# A nanobody against an AbiEi antitoxin N-terminal domain-containing protein

## The starting interface

The starting design is a 120-residue nanobody that sets all three CDR loops against its target, a transcriptional regulator AbiEi antitoxin N-terminal domain-containing protein from Burkholderiaceae. All structures and effects on binding are computed, not measured.

Target sequence: MLQKLTRDVQTLMDLAVRGQPFDRRYVASIGVLPAKLPVLVKNGWLNELSENAYLLRGDKPTVEGTVAYLSRHVPNLHIAGRSALDRRGIRHFLYVRERVHLRGTGSFIFPVWAKALLLLRYEQRPLFDSDLDACYAVSALPLKHHDVMVSHRERAIIELLADSDRGELEHATNLVSELRTIRPVVLQTLADHCLRRDLILTLKALSEDQGHQWASELRC

Starting nanobody: QLQLVETGGGLVKPGGSLRLSCVVSGFLVEYQALAWVRQAPGKELEWVSDIVVLEGKTYYADSVKGRFTISTDNAKNTLYLQMSSLKPEDTAVYYCARLYGVNPSRIDYWGQGTQVTVSS

Residues are numbered sequentially along each chain, without an antibody numbering scheme. CDR1 lies along a target strand, where binder Gly26 and Gln32 hydrogen-bond to the backbone of target Glu48 and Leu49, respectively. In CDR2, Val52, Leu54 and Glu55 cover a helical target patch formed by Val112, Ala116 and Leu117. In CDR3, Arg98 makes a salt bridge with target Glu48, while Tyr100 rests against target Ser50 and Pro111. Each mutant is built on and compared with the baseline, the best design up to that point.

## The target strand and helical patch

Combining Tyr31→Val in CDR1 with Tyr109→Glu in CDR3 reduces predicted binding. In the baseline, binder Tyr31 lies against target Leu49 and Pro61, and binder Tyr109 grazes target Glu48. The mutant cannot be placed reliably. Lost nonpolar contact and repulsion between glutamates are both plausible causes.

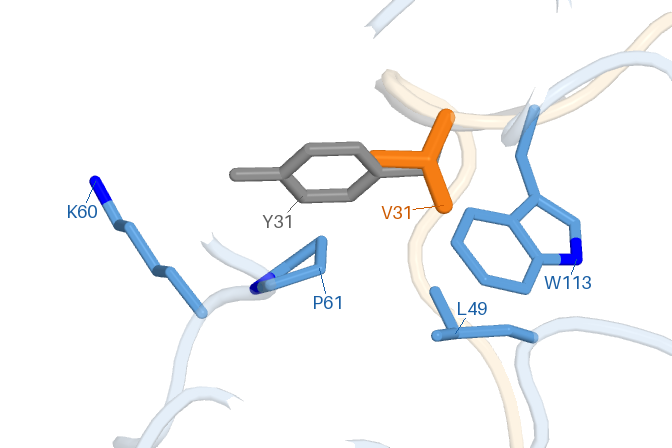
Tyr31→Val overlaid on the baseline pose, with the old side chain gray, the new one orange and target Leu49, Lys60, Pro61 and Trp113 blue. Here and below, any dashes link polar atoms that lie close in one sampled model; the text goes by what most predictions agree on, which may be fewer bonds.

With Gln32→Glu in CDR1, predicted binding is weaker. The glutamine amide can donate a hydrogen bond to the backbone of target Leu49, which a carboxylate cannot, and the new charge would lie near target Glu48. The mutant's pose is too uncertain to confirm either explanation.

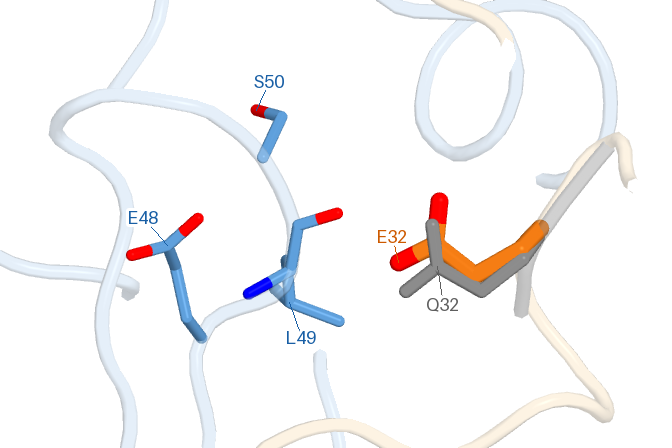
Gln32→Glu overlaid on the baseline pose, beside target Glu48, Leu49 and Ser50.

The CDR2 substitution Glu55→Tyr also weakens predicted binding. Glutamate rests on target Ala116, and a bulky ring may fit less well there, although no dependable complex emerges for the mutant.

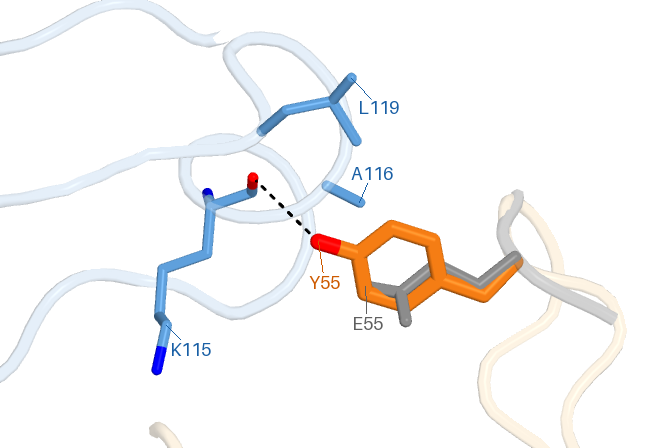
Glu55→Tyr with target Lys115, Ala116 and Leu119.

Glu55→Arg improves predicted binding and enters the baseline. Arginine keeps the contact with target Ala116, extends to Leu119 and hydrogen-bonds to the backbone of Ala116 and Leu117. Its flexible chain and donor-rich tip probably suit the carbonyls exposed where this helix ends. Elsewhere, binder Val52 loses contact with target Val112.

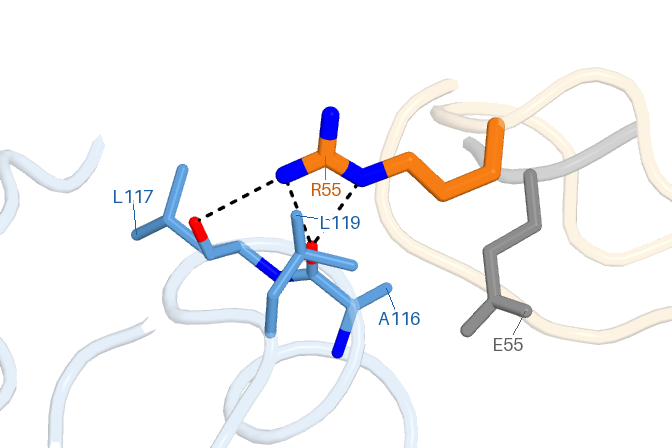
Glu55→Arg with target Ala116, Leu117 and Leu119.

## CDR3 and CDR2 around target Val112

Pro104→Leu in CDR3 sharply reduces predicted binding. The proline has no persistent target contact and the mutant has no reliable pose, so contacts do not explain the loss. Proline's restricted backbone may help shape the loop.

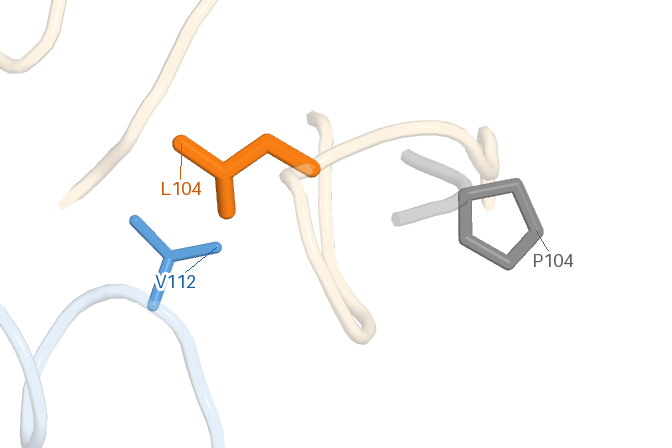
Pro104→Leu overlaid on the baseline pose, near target Val112.

Predicted binding is much weaker for Arg55→Lys with Tyr100→Pro. In the baseline, Tyr100 lies against target Ser50, Ile109 and Pro111. Proline removes that aromatic surface and constrains the loop, while lysine may not reproduce arginine's bonds at the helix end. The mutant's placement is uncertain, and the effects cannot be separated.

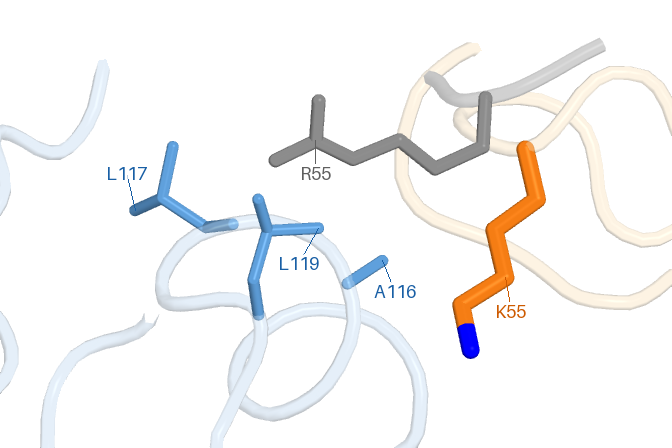
Arg55→Lys with target Ala116, Leu117 and Leu119.

Pairing Arg55→Tyr with Tyr100→Asn likewise reduces predicted binding greatly. The mutant gives up both the arginine that bonds to the target backbone and the ring beside target Pro111, and it finds no well-defined pose. Tyrosine at 55 is already unfavorable alone, so the result says little about asparagine at 100.

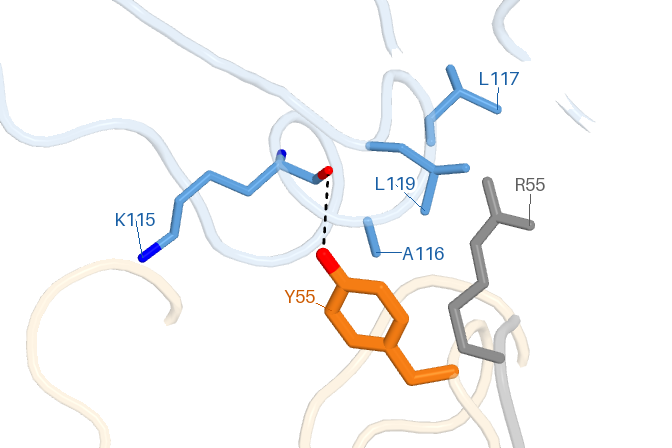
Arg55→Tyr with target Lys115, Ala116, Leu117 and Leu119.

With Gly101→Gln and Val102→Gln in CDR3, predicted binding is much stronger, and both are carried forward. Before the change, Gly101 only brushes the target and Val102 touches target Lys115. Gln101 now hydrogen-bonds to the backbone of target Leu49, Val112 and Trp113 and fits against Ser50, Pro111, Val112 and Trp113. Its own main chain also bonds to that of target Val112. Gln102 lies against target Ile109 and bonds to its backbone.

Binder Val52 and Pro104 meet target Val112 as binder Ala33 leaves it, Tyr100 leaves target Pro111, and Arg55 loses its bond to target Leu117. The gain plausibly comes from amides long enough to reach exposed backbone, though neither substitution is tested alone.

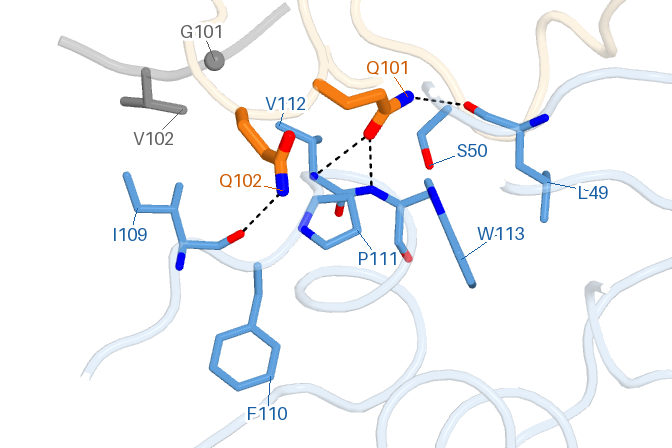
Gly101→Gln and Val102→Gln, with the previous binder overlaid on the new pose, beside target Leu49, Ser50 and Ile109 through Trp113.

Val52→Ile in CDR2 leaves predicted binding essentially unchanged. Both side chains contact target Val112, and the extra carbon appears to add little. The baseline keeps valine.

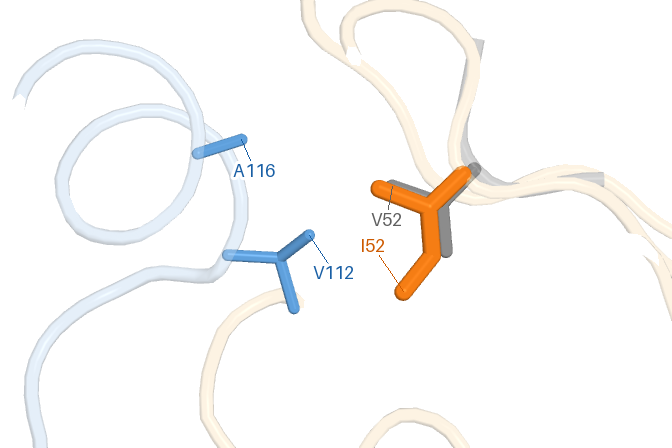
Val52→Ile with target Val112 and Ala116.

When Val52→Ile is joined by Ser105→Arg, predicted binding again stays about the same, and neither is retained. Ile52 now only grazes target Ala116, and neither residue at 105 engages the target steadily. Binder Ala33, Arg55 and Arg98 recover contacts while Gln101 loses those with target Leu49, Ser50 and Pro111, shifts that may offset each other.

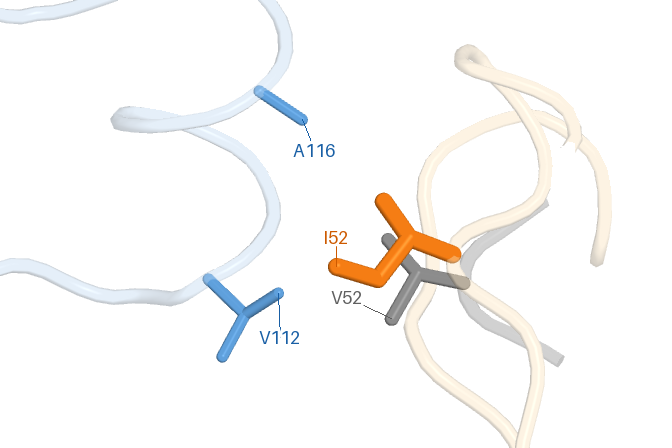
Val52→Ile in the double mutant, with target Val112 and Ala116.

Gln101→Asn with Gln102→Glu makes predicted binding far weaker. Asparagine keeps the amide but may be too short to span the backbone of target Leu49 and Trp113. Glutamate keeps the length but has no side-chain donor to offer target Ile109. Without a reliable mutant structure, both readings are inferences.

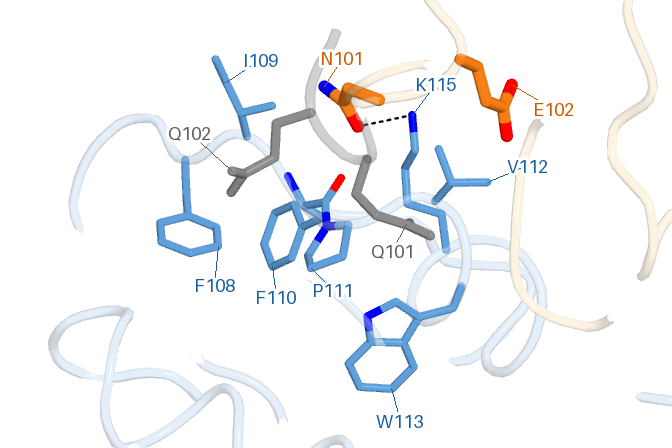
Gln101→Asn and Gln102→Glu with target Phe108 through Trp113 and Lys115.

## Target Glu48, Lys60 and the backbone contacts

A large reduction in predicted binding follows Arg98→Tyr with Gln101→Ile. Tyrosine cannot replace the salt bridge to target Glu48, and the isoleucine side chain cannot hydrogen-bond to the target backbone. Either loss could account for the poorly defined complex.

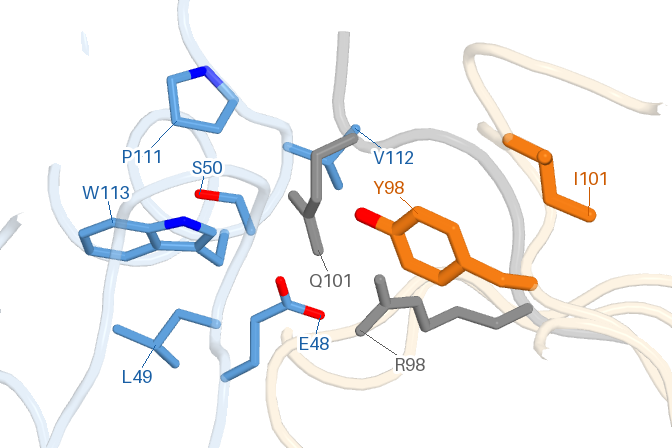
Arg98→Tyr and Gln101→Ile overlaid on the baseline pose, with target Glu48 through Ser50 and Pro111 through Trp113.

For Phe27→Asp with Arg98→Gln, predicted binding is greatly reduced. Binder Phe27 only skims target Asn47 and Glu48, but its ring may support CDR1. The pair also adds negative charge near target Glu48 while removing that residue's salt-bridge partner. How the mutant sits remains unresolved.

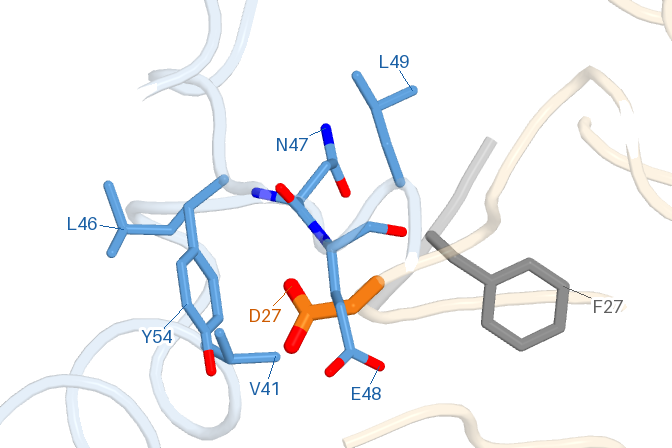
Phe27→Asp overlaid on the baseline pose, with target residues including Asn47, Glu48 and Leu49.

The CDR1 substitutions Glu30→Asp and Tyr31→Trp markedly weaken predicted binding. Tryptophan covers target Leu49, Lys60 and Pro61 as tyrosine does, but the shorter aspartate loses Glu30's salt bridge to target Lys60. Binder Gly26 and Arg98 also lose their bonds to target Glu48, suggesting that even conservative changes here can disturb neighboring contacts.

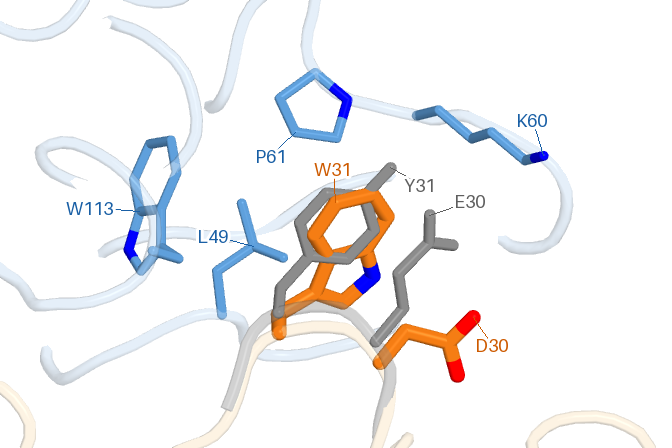
Glu30→Asp and Tyr31→Trp with target Leu49, Lys60, Pro61 and Trp113.

Gln101→Asn with Arg106→Lys gives much weaker predicted binding. Binder Arg106 has no lasting target contact, so shortening the well-connected Gln101 is the likelier cause. The mutant's pose is unreliable, however, and an effect of lysine on loop shape cannot be excluded.

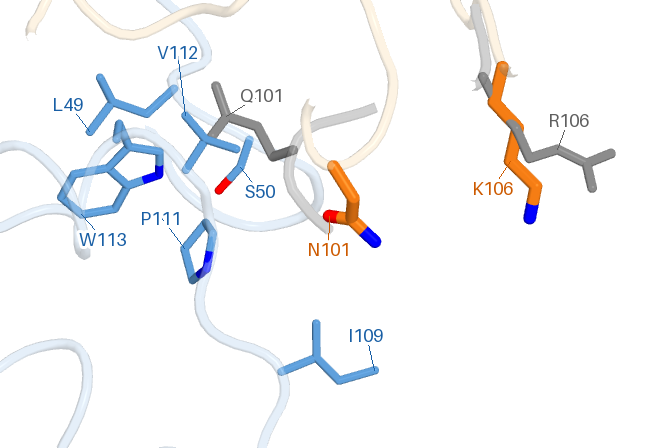
Gln101→Asn and Arg106→Lys overlaid on the baseline pose, with target residues including Leu49, Val112 and Trp113.

Predicted binding falls steeply with Arg55→Leu and Gln102→Glu. Binder Arg55 lies against target Ala116 and Leu119, close to the like charge of target Arg97. Any relief of that repulsion seems outweighed by losing arginine's reach, Gln102's bond to target Ile109, or both. No trustworthy pose is available to decide.

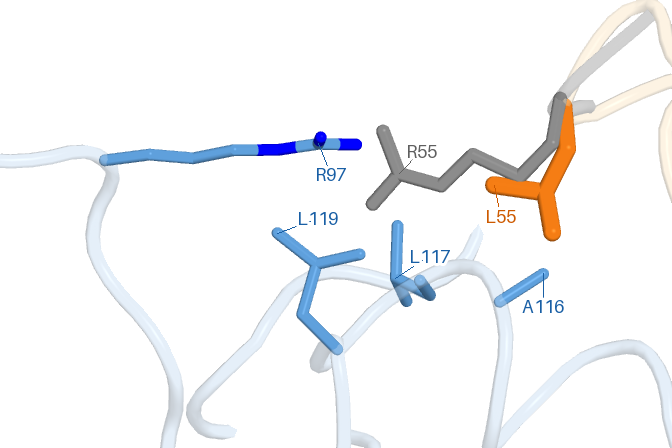
Arg55→Leu overlaid on the baseline pose, with target Arg97, Ala116, Leu117 and Leu119.

Together, Gly26→Leu and Val52→Leu strongly reduce predicted binding. Binder Gly26 pairs main chain to main chain with target Glu48, a close approach that a side chain could obstruct. Leucine at 52 may also fit target Val112 less well than valine or isoleucine. The mutant's orientation is uncertain.

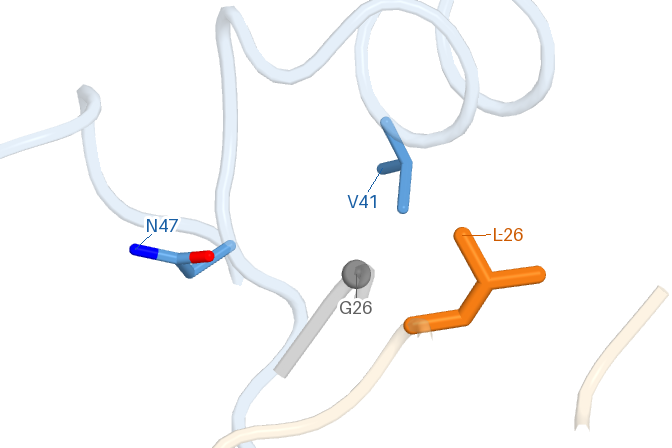
Gly26→Leu with target Val41 and Asn47.

Tyr100→Asn with Ser105→Arg improves predicted binding, and both join the baseline. Tyr100 by now has no steady target contact, Asn100 only brushes target Val112, and neither residue at 105 holds a contact. The contacts do not explain the gain, but the ring may have become dispensable once the neighboring glutamines engaged the target.

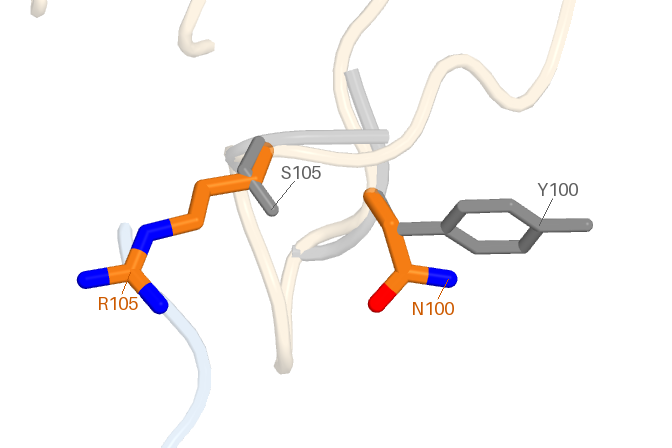
Tyr100→Asn and Ser105→Arg, with no target residue near enough to draw.

## The interface as a whole

The best design overall carries Glu55→Arg, Tyr100→Asn, Gly101→Gln, Val102→Gln and Ser105→Arg. Its interface is confidently modelled, and its predicted binding is much stronger than that of the starting design.

Final nanobody: QLQLVETGGGLVKPGGSLRLSCVVSGFLVEYQALAWVRQAPGKELEWVSDIVVLRGKTYYADSVKGRFTISTDNAKNTLYLQMSSLKPEDTAVYYCARLNQQNPRRIDYWGQGTQVTVSS

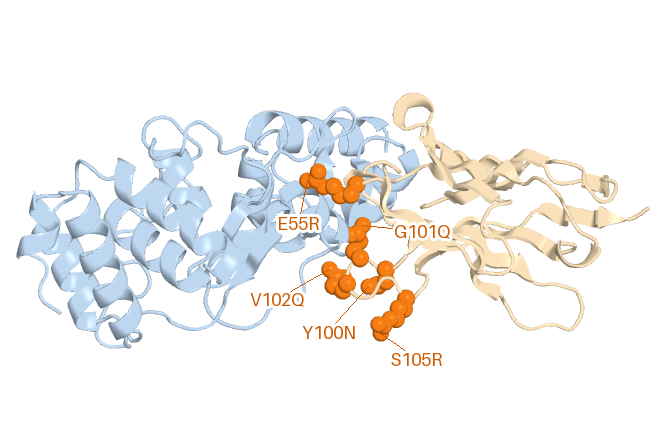
The final complex, with the target pale blue, the binder pale orange and side chains that differ from the start as orange spheres.

The predictions favor a binder that reaches this target's exposed backbone with long hydrogen-bond donors. Binder Gln101 links the target strand to the helical patch, Gln32 bonds to the strand, and Arg55 meets the helix end. Gln102 lies on target Ile109, although its hydrogen bond is absent from the final model. Nonpolar contact comes from binder Leu2, Leu28 and Leu54, an aromatic ring at 31, and valine or isoleucine at 52. Binder Glu30 and Arg98 complement the charges of target Lys60 and Glu48.

The predictions also favor keeping binder Pro104 and avoiding glutamate at 32 and tyrosine at 55. Less certainly, because the evidence comes from paired substitutions, they disfavor bulk at 26, a shorter acid at 30, loss of positive charge at 98, a shorter or nonpolar side chain at 101, and an acid at 102.